# Mutational analysis of a nanobody designed against a plasmid stabilization protein

The target is a plasmid stabilization protein from *Bradyrhizobium*.

Target sequence: MREVRLSKLAQGDLLAIWRRLAEDNGPAAADQWIDRIERRCQQLVSFPQSGPARPDIAFDARMLVIRRWLVLYRIEGSGVRIMRVIDAAQDLGEIDFSSE

Starting nanobody, numbered sequentially along the chain: QVQLVESGGGVVQPGRSLRLSCAASGFTLRFYIMGWYRQAPGKQRELVAYIHSLSGITRYADSVKGRFTISRDNSKNTMYLQMNSLKPEDTAVYYCARREGLSSDELYWGQGTQVTVSS

Predicted structure:
Amino acid sequence: MREVRLSKLAQGDLLAIWRRLAEDNGPAAADQWIDRIERRCQQLVSFPQSGPARPDIAFDARMLVIRRWLVLYRIEGSGVRIMRVIDAAQDLGEIDFSSE
Amino acid sequence: QVQLVESGGGVVQPGRSLRLSCAASGFTLRFYIMGWYRQAPGKQRELVAYIHSLSGITRYADSVKGRFTISRDNSKNTMYLQMNSLKPEDTAVYYCARREGLSSDELYWGQGTQVTVSS
């Protein structure tokens, strides 16, 4: 069975996003956006190549765009691993794209 | 077929603890926002806690924060509610629920389990 895994960095990214959204727009809005991001990531189980390749970041990197957030991931054997979830304005060349 | 089965309810004295379980079948629990709700006699059903799908971010009602802990065991497809320092006002039927979609308020409910806190 294919599955979606989150790196420790991606887990921290999502928590930081939730906190910022909750501060700015309230916890209900934060929940909605985190749920949207998570549901789009879950679709990678069925469509792992739906995000275009980003070899400028790393040779096996792919990117899924969700509104203002970028989901950087790679395809791993039986599924996908979400490496980072970042603000679209951030310089992607400086992003840590480690396997963990 | 989708099914949610709560267990672990009972009658306990104030200050004691209970652990509720919600066994899910027919779907993979960790792909949904899952929650615990409760309904006290004569009151409306209210949110107790929930846990996000992939991230596992948790939220709690103010009345239970610090006393209750929501968790899950994805290998058993089961969600839990650890309830510590129980008070008489925690007396209610407790329901687990699955959120059905992004744009819907609709929840899929279990059958409920009774928790009674009395001396």

All structures and effects on binding described here are computational predictions rather than measurements.

## CDR2 and the acidic residues of the target

The mutation H52L, in CDR2 of the nanobody, is predicted to be strongly deleterious relative to the starting design, which remains the current lead. H52 forms hydrogen bonds with target D31 and E38 and rests against target D31 and I34. The variant cannot be placed reliably on the target, but a likely explanation is that leucine offers no hydrogen bond to either carboxylate.

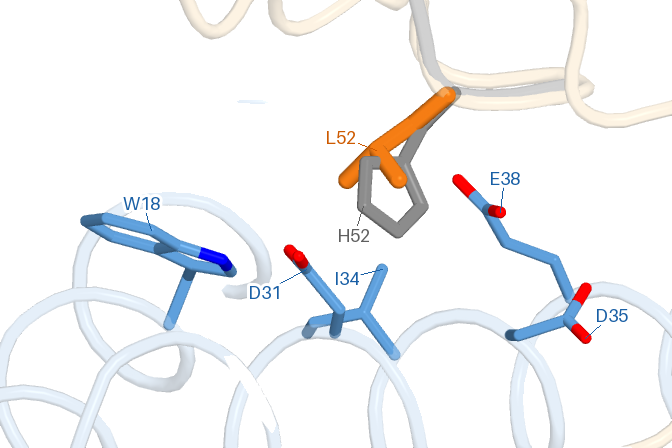
H52L overlaid on the earlier design's pose, with the old side chain in gray, the new one in orange and target W18, D31, I34, D35 and E38 in blue. The close-ups each come from a single predicted structure, whose polar contacts are dashed; the text counts only contacts that most of the models share.

With L54G, predicted binding is much weaker. The side chain of binder L54 lies against target E38 and Q42, while its backbone hydrogen-bonds to E38. Glycine removes that side chain and makes the loop more flexible, and either change could explain why no well-defined complex emerges.

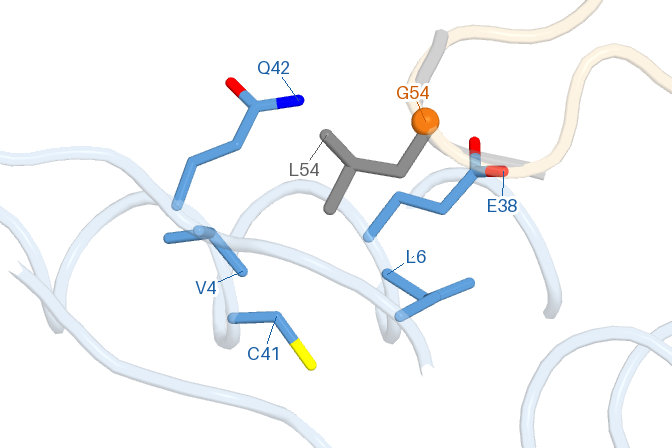
L54G superimposed on the earlier pose, with target V4, L6, E38, C41 and Q42.

S53N is predicted to destabilize the complex severely. Binder S53 hydrogen-bonds to target E38 through both backbone and hydroxyl, and also bonds to target Q42. Asparagine is polar too, but its longer amide probably cannot reproduce this close geometry, and the variant's binding mode is uncertain.

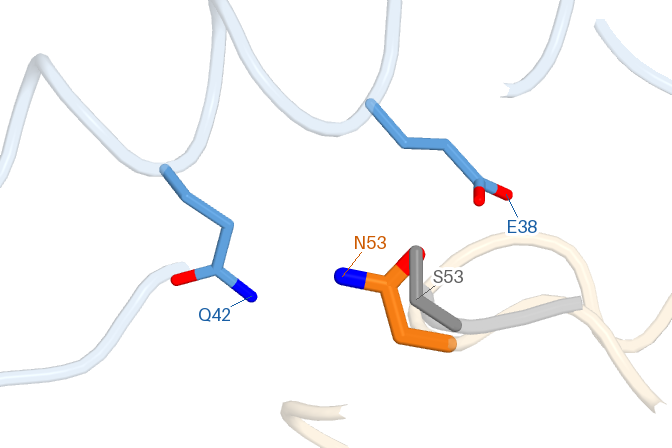
S53N beside target E38 and Q42.

The modelled interaction gets much weaker with H52R. Arginine could in principle form salt bridges with target D31 and E38, the two acids that histidine links, yet no dependable arrangement is found. Taken with H52L, this suggests that the site needs a compact hydrogen-bonding ring, for which neither hydrophobic bulk nor a long cationic chain substitutes.

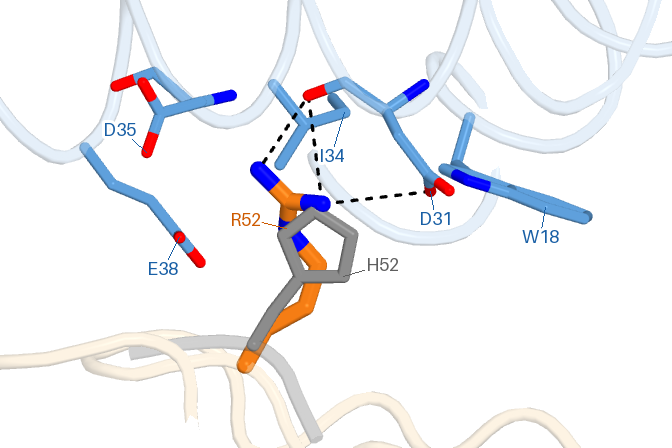
H52R among target W18, D31, I34, D35 and E38.

The S55R variant has far weaker predicted binding than the current lead. Binder S55 sits against target L14 and engages target E38 through both backbone and side chain. The contacts of the arginine cannot be assigned, but it is probably too large for this position, however well its charge complements the glutamate.

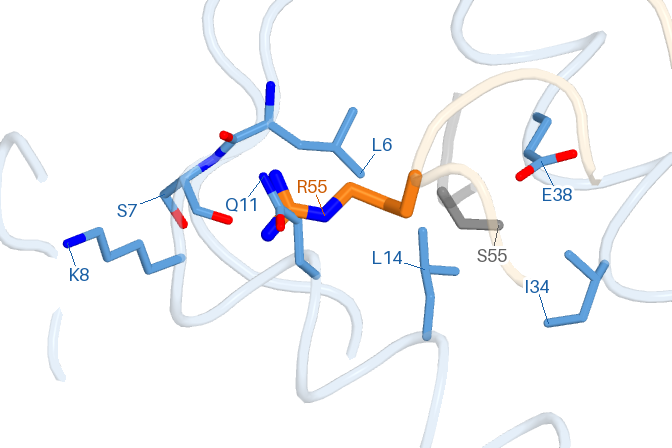
S55R overlaid on the earlier pose, near target residues including Q11, L14, I34 and E38.

## CDR3 beside target R36 and R39

In CDR3, G101T is predicted to be deleterious. Binder G101 only grazes target R39, and with threonine in its place the orientation of the nanobody becomes uncertain. So slight a contact explains little, although a β-branched residue may restrict a loop conformation that glycine permits.

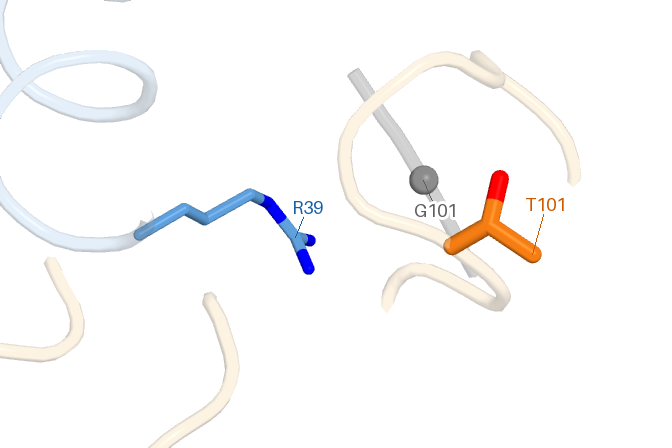
G101T superimposed on the earlier pose, next to target R39.

L102F is predicted to be neutral and is not carried forward. Binder L102 lies against target R36 and R39, whereas phenylalanine makes only marginal contact with target Q32 and R36. That the packing can loosen at no evident cost suggests that it contributes little in this design.

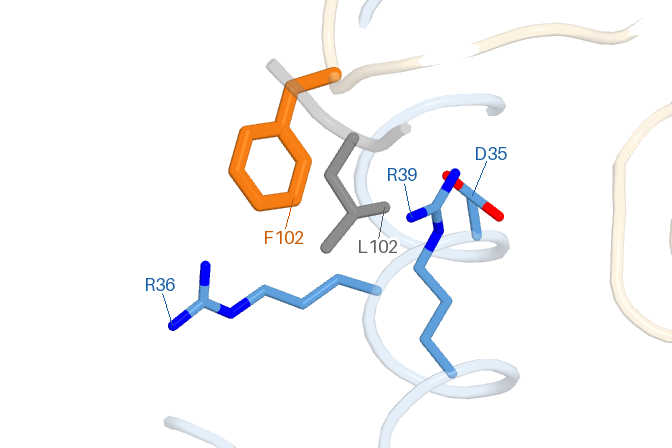
L102F with target D35, R36 and R39.

## CDR1 and CDR2 along the target helices

Predicted binding is weaker with the CDR2 mutation S53P, and the variant has no reliable placement. Proline lacks both the hydroxyl and the backbone NH of serine, so it cannot donate hydrogen bonds to target E38 or Q42. Together with S53N, this points to a need for a residue that is both small and a donor.

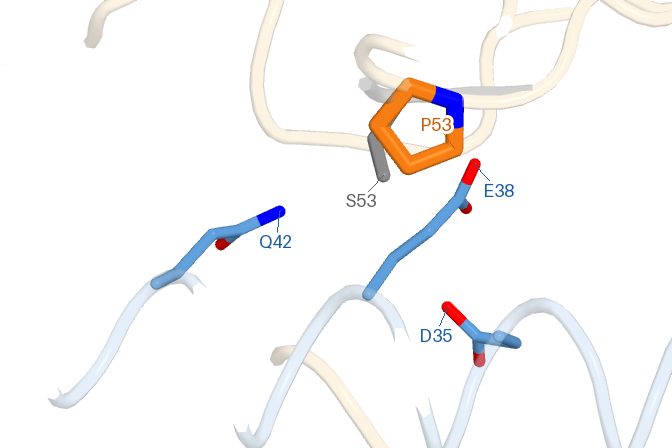
S53P overlaid on the earlier pose, with target D35, E38 and Q42.

L54Y is predicted to destabilize the complex, though less than L54G does. The geometry of the variant is unresolved, but tyrosine might retain some of leucine's packing against target E38 and Q42 while fitting the space less well. A medium-sized aliphatic side chain appears to suit binder position 54 better than either extreme.

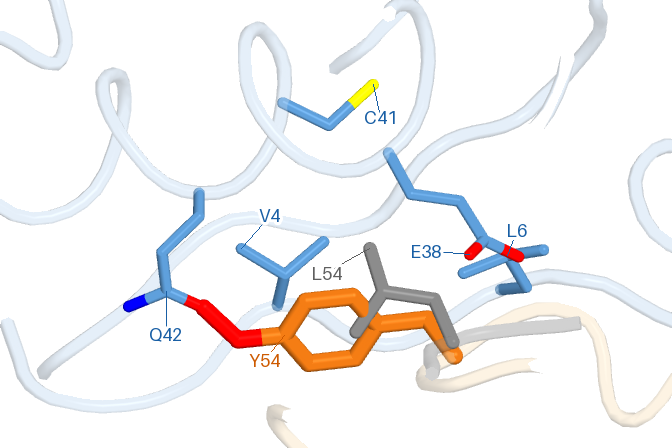
L54Y near target V4, L6, E38, C41 and Q42.

The CDR1 mutation I33V leaves the modelled interaction essentially unchanged and is not retained. Isoleucine rests against target D35, which the shorter valine scarcely reaches. Elsewhere, binder R30 and R99 gain salt bridges to target E3 and D35, respectively, and binder R59 gains packing against target D31. In exchange, binder F31 loses its packing against target Q42, and the hydrogen bonds from binder Y50 to target D31 and from binder H52 to target E38 disappear. These gains and losses plausibly cancel.

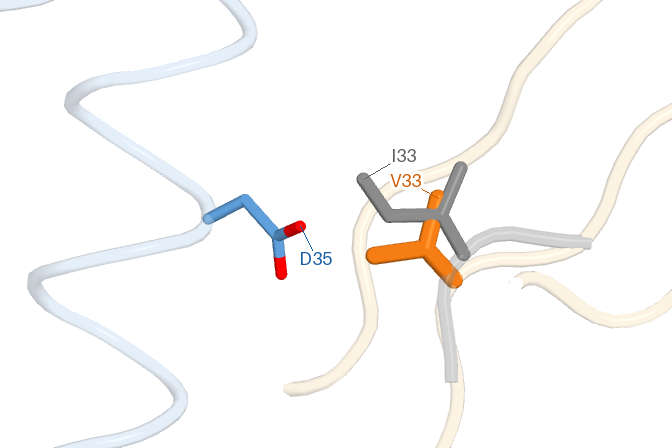
I33V beside target D35.

S55D, in CDR2, is predicted to be highly deleterious. No trustworthy complex is obtained, but aspartate would put a negative charge where the serine hydroxyl bonds to target E38, presumably causing repulsion. Since arginine is also poorly tolerated, the underlying requirement seems to be a small, neutral hydrogen-bond donor.

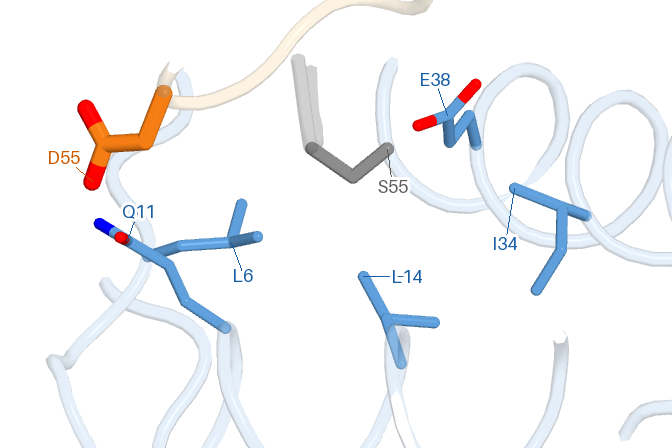
S55D superimposed on the earlier pose, with target L6, Q11, L14, I34 and E38.

In CDR1, F31L is predicted to be neutral, so the current lead keeps its phenylalanine. Both residues lie against target Q42 and form a backbone hydrogen bond with it. The aromatic ring therefore seems dispensable, as the bond comes from the main chain and leucine supplies comparable packing.

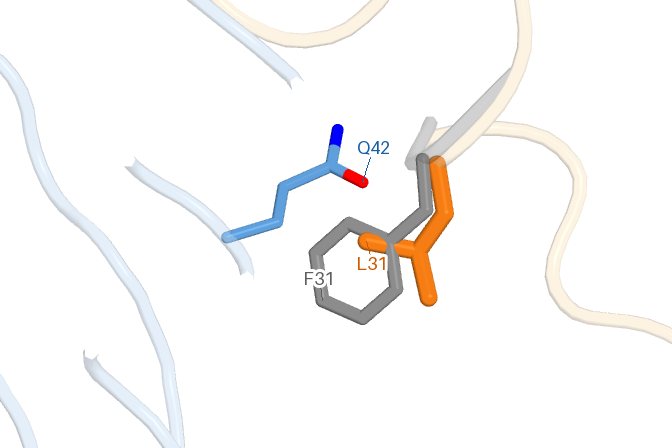
F31L beside target Q42.

The modelled interaction gets weaker with I57L. Binder I57, in CDR2, covers a hydrophobic patch formed by target L15 and W18, whereas the contacts of the leucine variant cannot be established. Because the two residues are isomers, the loss probably reflects shape, with β-branched isoleucine fitting the patch or supporting the local backbone better.

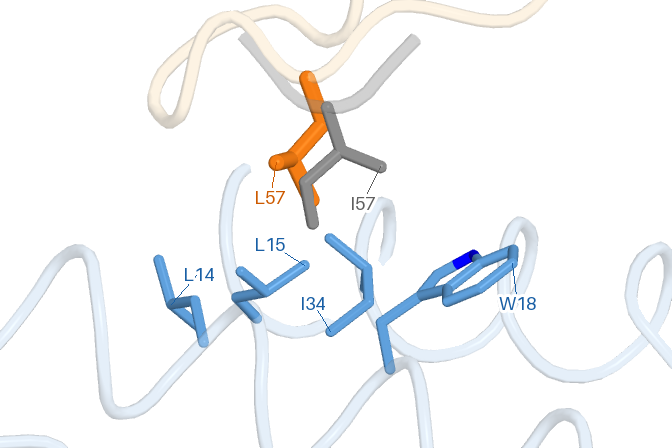
I57L with target L14, L15, W18 and I34.

## The CDR3 and CDR1 flanks

G101L is predicted to destabilize the complex markedly, leaving its geometry undefined. Where glycine only brushes target R39, leucine introduces considerable nonpolar bulk beside charged target residues. The penalty exceeds that of threonine, which is consistent with limited room in this part of CDR3.

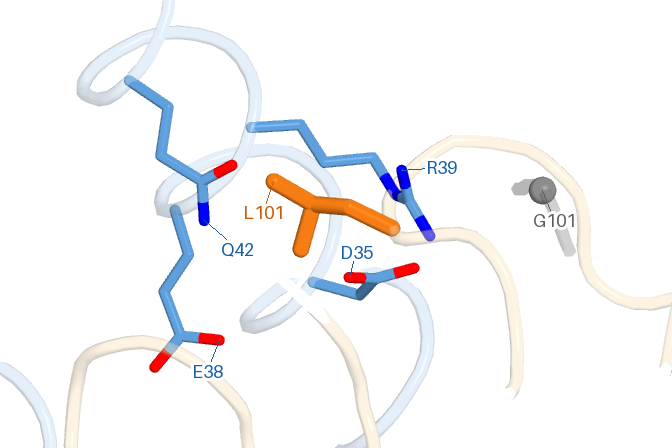
G101L overlaid on the earlier pose, with target D35, E38, R39 and Q42.

With R30Q, in CDR1, predicted binding is much stronger, and this variant becomes the current lead. Binder R30 hydrogen-bonds to the backbone of V4 in a target strand, while glutamine makes no persistent target contact, so the local contacts do not explain the gain. Further away, binder L102 gives up target R36, settles against target D31 and Q32, and forms a backbone hydrogen bond with target D35. Binder R59 also loses its packing against target P27. One interpretation is that releasing the arginine contact lets the nanobody shift and seat CDR3 more favorably.

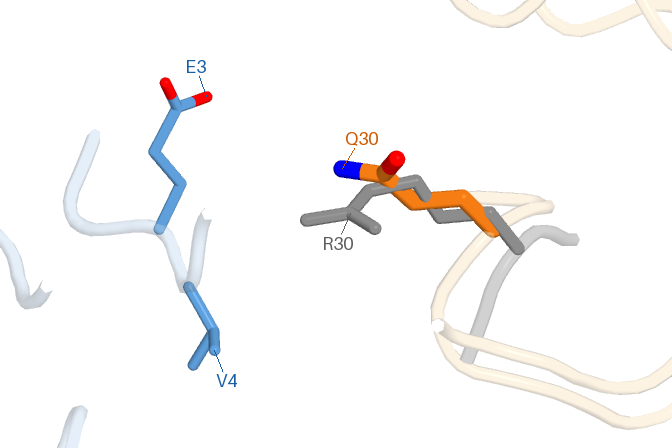
R30Q near target E3 and V4.

Adding G101S to the R30Q lead is predicted to be beneficial, and the mutation is kept. In this background, glycine makes only glancing contact with target D35 and R39, whereas serine packs against R39. Serine may be small enough to add contact without the crowding or strain inferred for threonine and leucine. Those two were assessed before R30Q, however, so the background may also contribute to the difference.

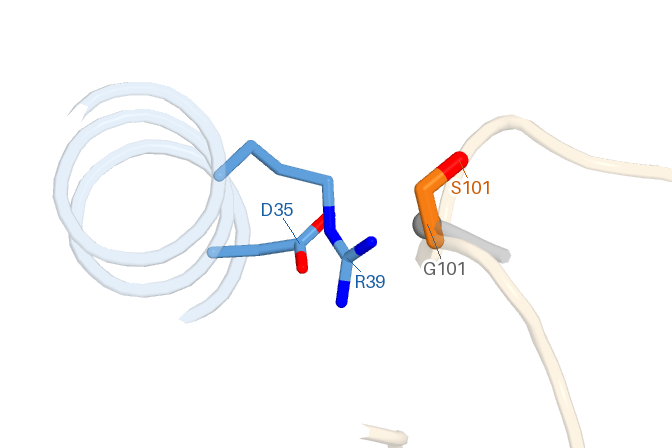
G101S with target D35 and R39.

## The interface as a whole

The best design overall carries R30Q and G101S. Its interface is modelled with confidence, and its predicted binding is much stronger than that of the starting nanobody.

Final sequence: QVQLVESGGGVVQPGRSLRLSCAASGFTLQFYIMGWYRQAPGKQRELVAYIHSLSGITRYADSVKGRFTISRDNSKNTMYLQMNSLKPEDTAVYYCARRESLSSDELYWGQGTQVTVSS

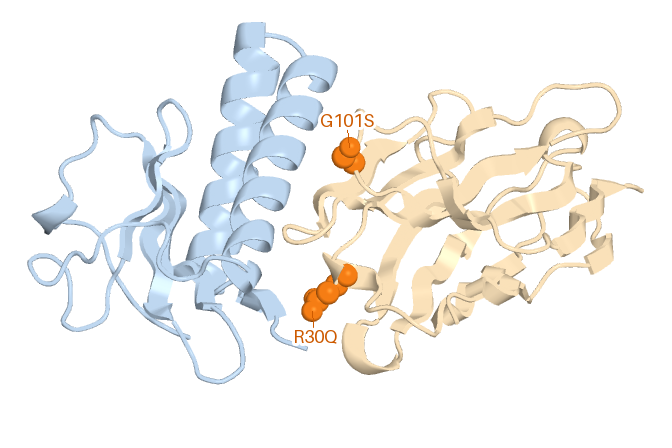
The whole final complex, with the target in pale blue, the binder in pale orange and the side chains of binder Q30 and S101 as orange spheres.

The predictions favor a binder whose CDR2 meets the target's helical surface with precisely sized hydrogen-bond donors. Binder H52 spans target D31 and E38, and the small hydroxyls of binder S53 and S55 converge on E38. Binder Y50 and R59 add a hydrogen bond and a salt bridge to target D31, although neither was varied. Aliphatic side chains border this polar core, with binder L54 against target V4, E38 and Q42, and binder I57 against target L15, W18 and I34. Every CDR2 substitution examined weakens predicted binding, which argues against added charge, altered size, proline or even a change of branching at those positions.

The flanking loops allow more latitude. In CDR1, the predictions prefer glutamine to arginine at position 30, and they tolerate leucine at 31 and valine at 33 in the starting background. In CDR3, they favor a small serine at 101 beside target R39, which also hydrogen-bonds to the backbone of binder E100, while binder L102 lies across target D31, Q32 and D35. Bulky or β-branched residues at 101 appear best avoided, and changes in either flank are expected to serve best when they preserve the CDR2 network around target D31 and E38.